Side-chain recognition between a minibinder and a DUF309 protein

The target is a DUF309 domain-containing protein from Hyphomicrobiaceae, or possibly one domain of it. Its site is largely helical and mixes nonpolar, polar and charged side chains. Everything said here about structures and binding comes from computed models, not from measurement.

Target sequence: MVSFGPEVRKSFPLPVWPHRPGENERPKEDLRSPVSSSLDLQLSSMNWASHDAYLYGFFLYRWGYYWEAHEIWEPVWMQCPPNSIERLLLQAIIQIANAALKESQHKTKAATRLQSIALELLREVIVRRNGACVSDSFLGVELEELEGQLQRVV

Starting binder, 67 residues: QTLRELAEAAQGSFDAQDALLDRIDAEAAAAGWSDDSYSLRYNPLADPQWELLDADGNVLDFDEAFQ

The predicted pose of the binder on its target:
């Protein structure tokens, strides 16, 4: 499993079970309600450390809630400007969550394809960051560390 | 819906990205292409931004792919 992203110090709820489409039903709880105030807030370098939906996605992902991580990150991704670096990173991490979901369903080829897509997106993020900044960390993600993990699994 | 229309939709929807991937796999299989003879790449400077590649890295035309 790929491990990445900022430490999440906040206490977030977990749904009663992780959803696996086609294998179980969704829990009845509203996934978005704990973070509803941040879902229409544009993610940025100035706010990522307090952006509840962004952080909740990492919390969900680390607890094996891969479908839920995708679902929480998707509205955050929608708020990012087209072609922004933030949108590319969210696109990459959502594909990592989707790959983990496919792996949990024993769909290894589908998982590897999604990881390859995520790797290409992450490389574009790294290229844009190298042209503007020397820091390897972006939005709490260690970019070259994550690239190395993806390269080893594709 | 055509591959090109799905690729355009995939720019704003992960559901459309999943549909694009499934549809590419189905059309490739029907045309006898092996799994490792094509891939999908995101190029933010392209139109559509999702590009279909052959094994040599050539960009395929969505309208003519798997003919």
């Amino acid at each position: 499993m790929v491990s990445f992203g900022p430490e999440v110090r906040k206490s977030f709820p977990l749904p009663v079970w992780p959803h696996r489409p086609g294998e179980n039903e969704r829990p009845k709880e509203d996934l978005r309600s704990p973070v509803s105030s941040s879902l229409d807030l544009q993610l940025s370098s100035m706010n990522w450390a307090s952006h509840d939906a962004y952080l909740y996605g990492f919390f969900l992902y680390r607890w094996g809630y891969y479908w839920e991580a995708h679902e929480i990150w998707e509205p955050v991704w929608m708020q990012c400007p087209p072609n922004s670096i933030e949108r590319l990173l969210l696109q990459a991490i959502i594909q990592i969550a989707n790959a983990a979901l496919k792996e949990s369903q024993h769909k290894t080829k589908a998982a590897t394809r999604l990881q390859s897509i995520a790797l290409e997106l992450l490389r574009e993020v790294i290229v844009r960051r190298n042209g503007a900044c020397v820091s390897d960390s972006f939005l709490g993600v260690e970019l070259e560390e994550l690239e190395g993990q993806l390269q080893r699994v594709v | 819906q055509t591959l090109r229309e799905l690729a355009e939709a995939a720019q704003g929807s992960f559901d459309a990205q999943d549909a694009l991937l499934d549809r590419i796999d189905a059309e490739a299989a029907a045309a006898g292409w092996s799994d490792d003879s094509y891939s999908l790449r995101y190029n933010p400077l392209a139109d559509p931004q999702w590009e279909l590649l052959d094994a040599d890295g050539n960009v395929l035309d969505f309208d003519e792919a798997f003919q």

From the binder's second helix, F14 lies against target E74, W77, Q91, I94 and Q95, Q17 hydrogen-bonds to Q95, L21 rests on R113 and I117, and D25 forms a salt bridge with R113. Binder D35, in a loop, pairs with target K109. On the binder's strands, Y42 meets target L88 and L121, and W50 meets I117. Each variant is made from, and compared with, the best design so far, called the template.

F14H/Y38M is predicted to bind worse. Histidine puts a smaller, more polar ring at the binder's broad contact around target W77 and I94, while methionine replaces a strand tyrosine that only grazes target R113. The variant cannot be placed reliably on the target, and either substitution could be responsible.

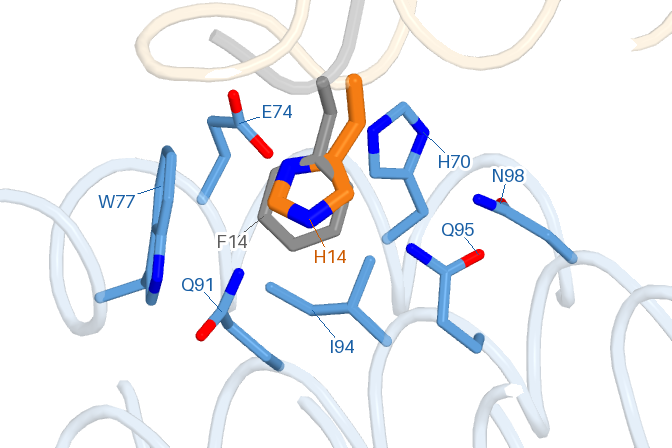
F14H with target residues including W77, I94 and Q95; in the close-ups, the old side chain is gray, the new one orange and the target's residues blue. In every panel, a dashed line is a polar contact in that particular model; the text goes by what most predictions agree on, which may be fewer bonds.

F14K gives a large predicted loss, and its binding geometry is uncertain. Although target E74 might offer lysine a partner, a flexible, charged chain is probably a poor replacement for a flat ring against W77 and I94.

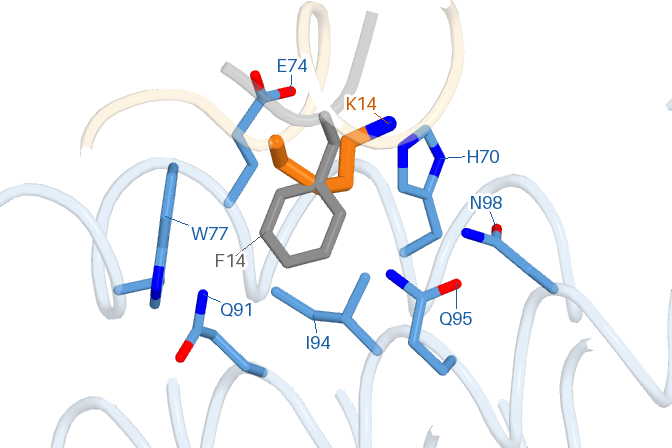
F14K with target E74, W77 and I94.

With L40F, predicted binding is essentially unchanged. Leucine and phenylalanine at this strand position both just brush target I117. Elsewhere, binder D18 gains a salt bridge to target K102, while binder D15 approaches the like-charged E71, effects that may offset each other. The template keeps L40.

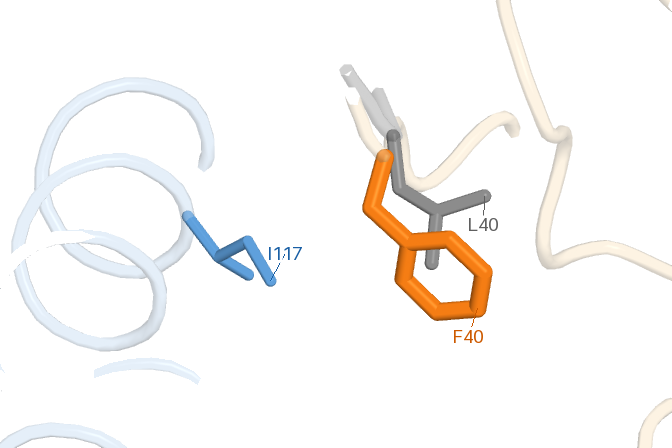
L40F beside target I117.

F14M/Q17K/Q49H is expected to be a much weaker binder. It removes the ring at 14, exchanges the amide bonded to target Q95 for a positive charge, and alters a loop residue in slight contact with target N83. No dependable complex emerges to help separate these effects.

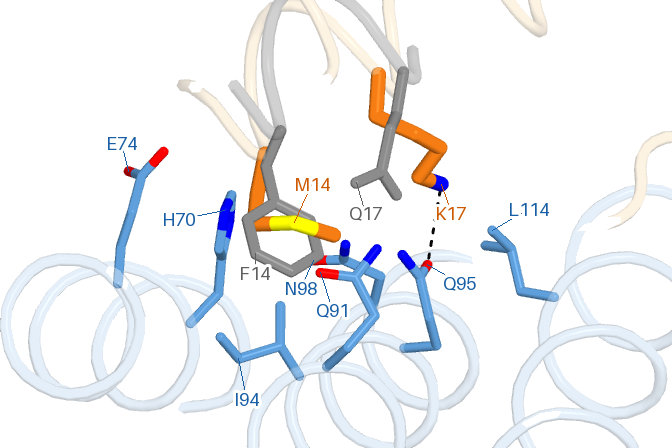
F14M and Q17K with target residues including I94, Q95 and L114.

F14I/D35E/L40N reduces predicted binding and leaves the binder's position unresolved. Isoleucine is nonpolar but lacks the flat face of F14. Glutamate lengthens the acid that paired with target K109, and asparagine brings a polar group near target I117. Any of these could contribute.

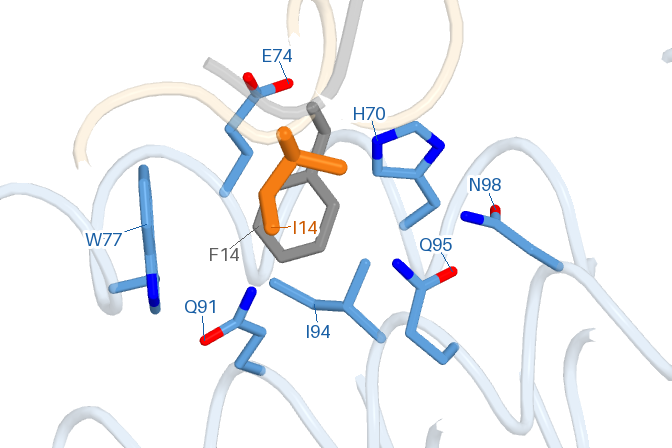
F14I with target W77, Q91 and I94.

F14N/Y42F is predicted to be harmful, again without a trustworthy arrangement of the complex. Y42F keeps the ring that lay against target L88 and L121, dropping only its hydroxyl. The small, polar asparagine at 14 is the more drastic substitution, but its effect is not isolated.

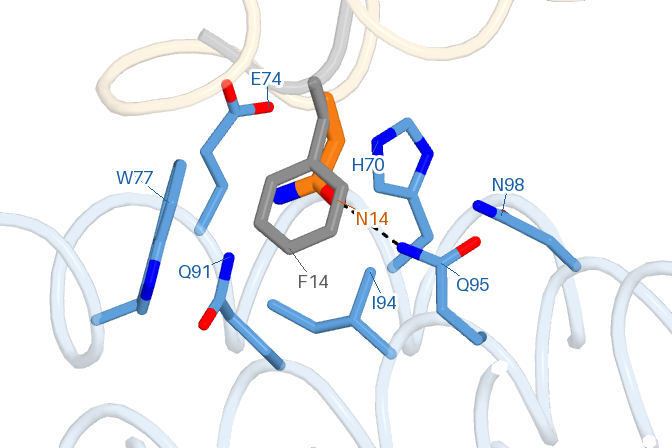
F14N with target W77, I94 and Q95.

W50V is predicted to be harmless, with no clear gain. The tryptophan on the binder's second strand reaches target I117, whereas valine makes no lasting contact. A new hydrogen bond from binder Y38 to target R113 may compensate. The starting design remains the template.

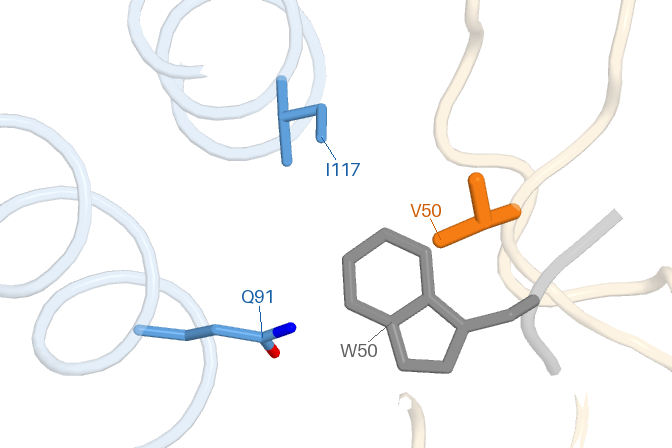
W50V with target Q91 and I117.

For G12A/D25Y, predicted binding is sharply reduced. Alanine adds a methyl group in the first helix, where glycine skims target W77, and tyrosine removes the charge that paired with target R113. Loss of that salt bridge is a plausible cause, but both residues change and the modelled placement is unreliable.

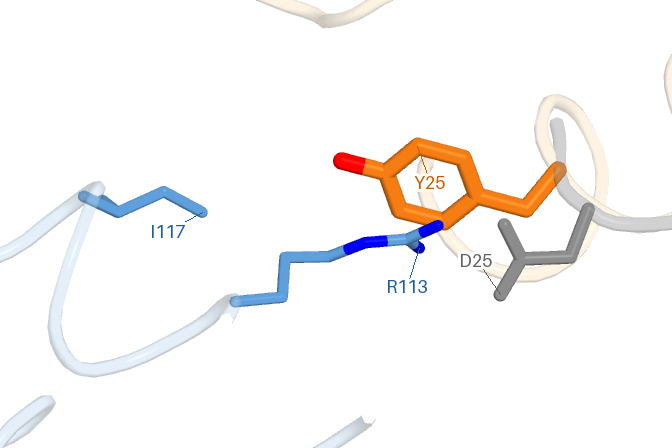
D25Y with target R113 and I117, the variant laid onto the earlier design's pose.

Q11E/G12N is predicted to bind better and becomes the template. Both positions lie in the first helix, at the edge of the interface. Each touches target W77 lightly before and after, while a faint contact with R87 passes from binder residue 11 to 12. Added negative charge near that arginine could help, but such marginal contacts do not explain the gain or assign it to either substitution.

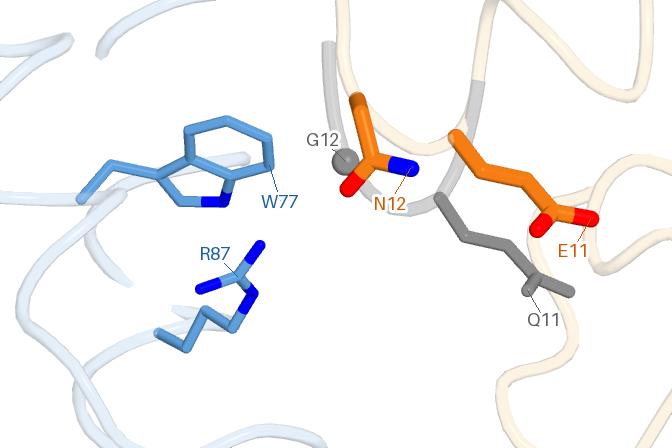
G12N and Q11E with target W77 and R87.

E11D/Y38H brings a large predicted loss. The shorter acid remains peripheral, near target W77 and R87. In the template, binder Y38 both hydrogen-bonds to target R113 and lies against it; histidine keeps a hydrogen bond but loses the close packing. That surface contact may matter, though E11D could share responsibility.

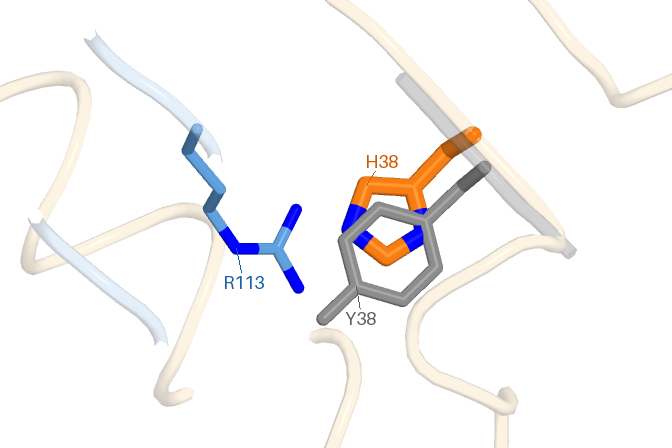
Y38H beside target R113.

W50I is expected to be a weaker binder. Like valine earlier, isoleucine gives up the contact with target I117, and this time binder Y42 also comes away from target Q91. Since W50V was tolerated in the starting design, the cost of replacing tryptophan seems to depend on the replacement or on its surroundings.

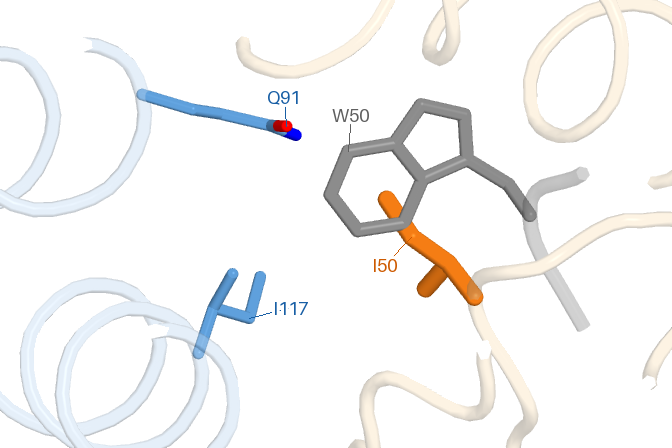
W50I with target Q91 and I117.

F14W is predicted to be harmful. Tryptophan touches the same target residues as the template's phenylalanine: H70, E74, W77, Q91, I94 and Q95. The contacts therefore do not account for the loss, although the larger ring may fit less comfortably among them.

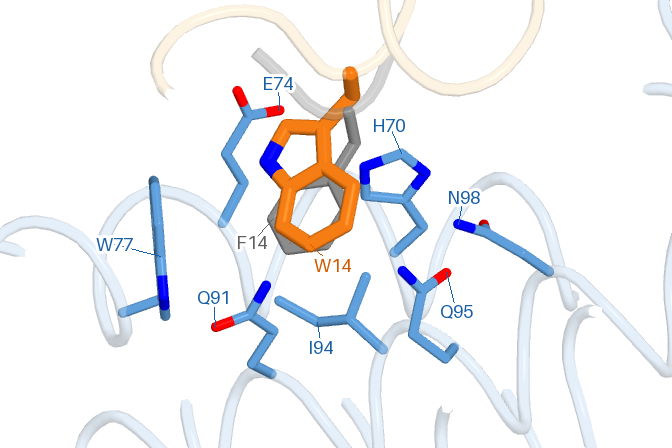
F14W with target residues including H70, W77 and I94.

D25E/Y42L is predicted to bind far worse. Glutamate preserves the charge at 25, yet the salt bridge and packing with target R113 dwindle to a glancing contact. Leucine at 42 keeps target L121 but loses L88 and Q91, which the tyrosine reached. Both substitutions retain some of the old chemistry while apparently missing its geometry, and their shares of the loss are unknown.

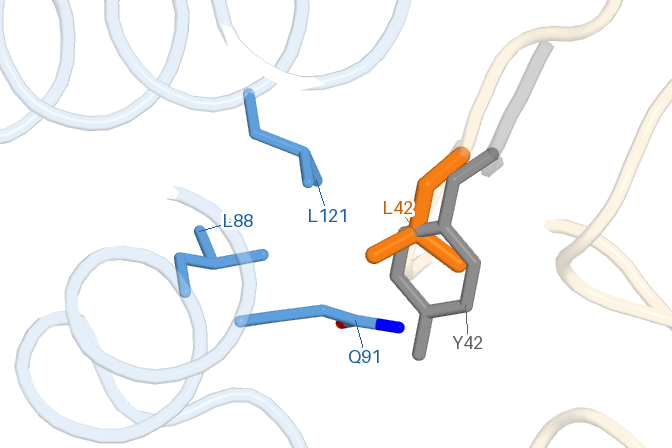
Y42L with target L88, Q91 and L121.

F14L/Y38F/L40R greatly reduces predicted binding, and no convincing bound position is found. It takes the ring from the patch around target W77, removes the hydroxyl available to bond with target R113, and adds a positive charge to the strand beside that arginine. Each is a possible liability.

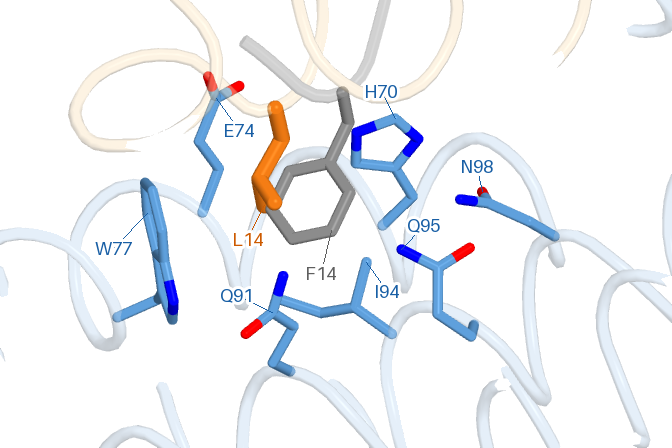
F14L with target W77, Q91 and I94.

Y38Q/P44T is expected to be a much weaker binder. Glutamine holds neither the hydrogen bond nor the packing that tyrosine made with target R113. In a binder loop, threonine settles against target E124, where proline had skirted N83 and R128. Binder F14, D35 and Y42 also lose packing with target E74, K109 and Q91, respectively, suggesting a disturbance that spreads across the interface.

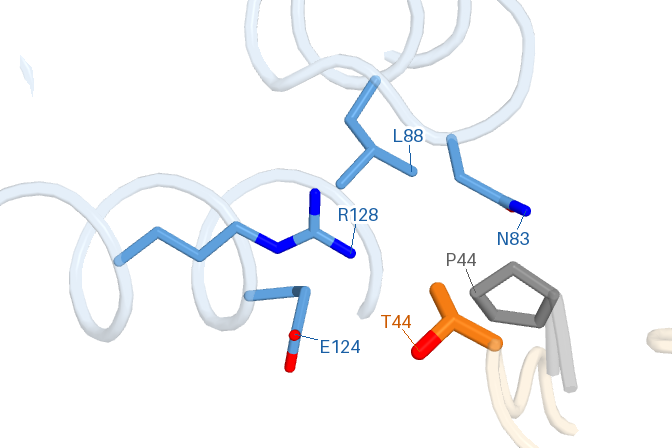
P44T with target N83, L88, E124 and R128.

Q1M/L21F/I24V yields a predicted gain, and all of it is carried forward. Binder positions 1 and 24 have no persistent target contact before or after. At 21, phenylalanine keeps leucine's contacts with target L114 and I117 and adds R113, although binder Y42 loses L88. An aromatic face suits both aliphatic side chains and arginine, making L21F a likely but unproven source of the gain.

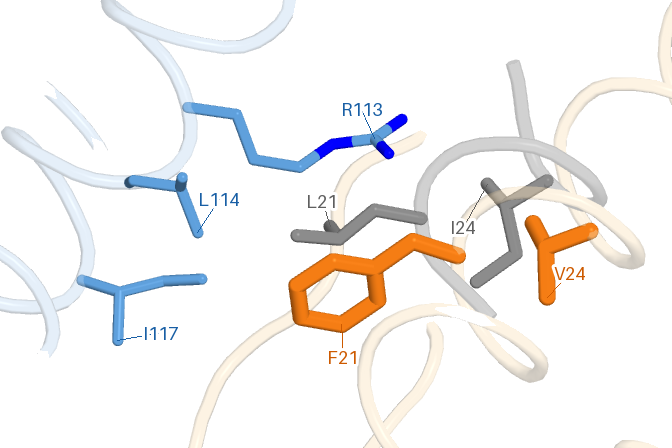
L21F and I24V with target R113, L114 and I117.

L20F improves predicted binding and joins the template. Neither side chain at this second-helix position engages the target steadily, so the effect is presumably indirect, perhaps through the binder's internal packing. Binder L40 now lies against target R113 and D18 pairs with K102, while D15 nears E71 and N12 loses a hydrogen bond to R87. The D18 and D15 changes also accompanied the neutral L40F, so they are unlikely to be the whole explanation.

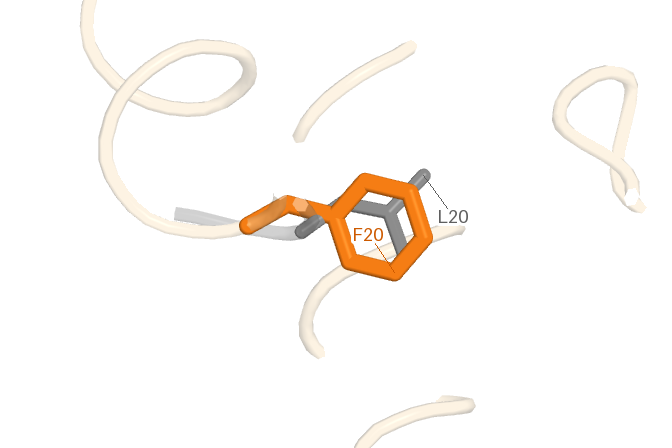
L20F, with no target residue close enough to be drawn.

D18E/F21Y is predicted to be strongly harmful. Glutamate maintains the salt bridge to target K102. Tyrosine stays against target L114 and I117 and gains a hydrogen bond to Q95, but loses R113. Binder D25 and Y38 also lose their salt bridge and hydrogen bond to target K109, while D15 moves away from E71. Accommodating the hydroxyl may shift the binder at the expense of other contacts, though D18E cannot be excluded as a cause.

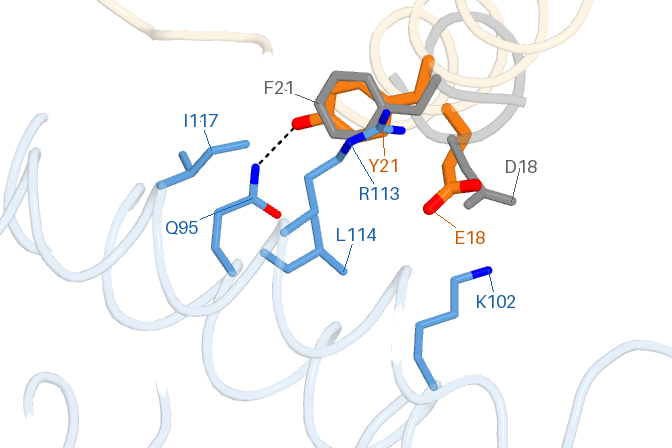
F21Y and D18E with target residues including Q95, K102 and R113.

The best design overall carries Q1M/Q11E/G12N/L20F/L21F/I24V. It is predicted to bind far better than the starting design, and its interface is modelled with confidence.

Final binder: MTLRELAEAAENSFDAQDAFFDRVDAEAAAAGWSDDSYSLRYNPLADPQWELLDADGNVLDFDEAFQ

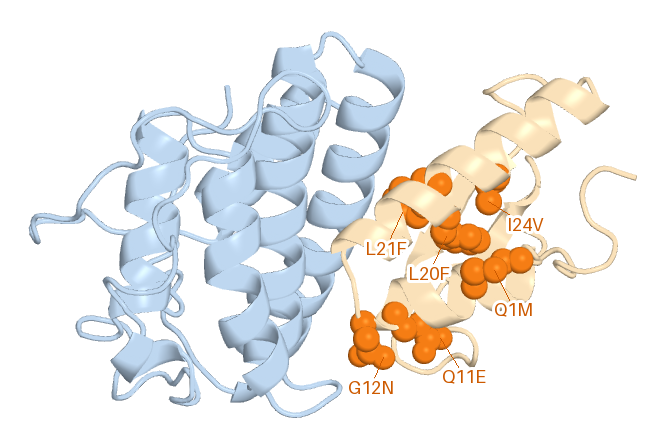
The whole final complex, with the target pale blue, the binder pale orange and the side chains that differ from the start as orange spheres.

Against this target, the predictions favor phenylalanine at binder position 14, over the patch around target W77 and I94. Every variant replacing it fares worse, including the isolated lysine and tryptophan substitutions. They also favor designs with phenylalanine at 21, against target R113, L114 and I117, and another at 20, which makes no steady target contact.

Around these rings, the favored design has binder Q17 bonded to target Q95 and aspartates facing the target's basic residues: D18 to K102, D25 to K109 and R113, and D35 to K109. On the strands, Y38 bonds to target K109, L40 rests on R113, Y42 covers Q91 and L121, and W50 meets I117, though this last contact appears less essential. E11 and N12 are favored as a pair at the rim, while D15 near target E71 remains a possible repulsion.

The predictions argue most directly against changing F14. With less certainty, because the substitutions came in combination, they also discourage replacing D25, Y38 or Y42 and adding a hydroxyl at 21. At this site, keeping a charge or gaining a hydrogen bond does not ensure better predicted binding when the surrounding fit is lost.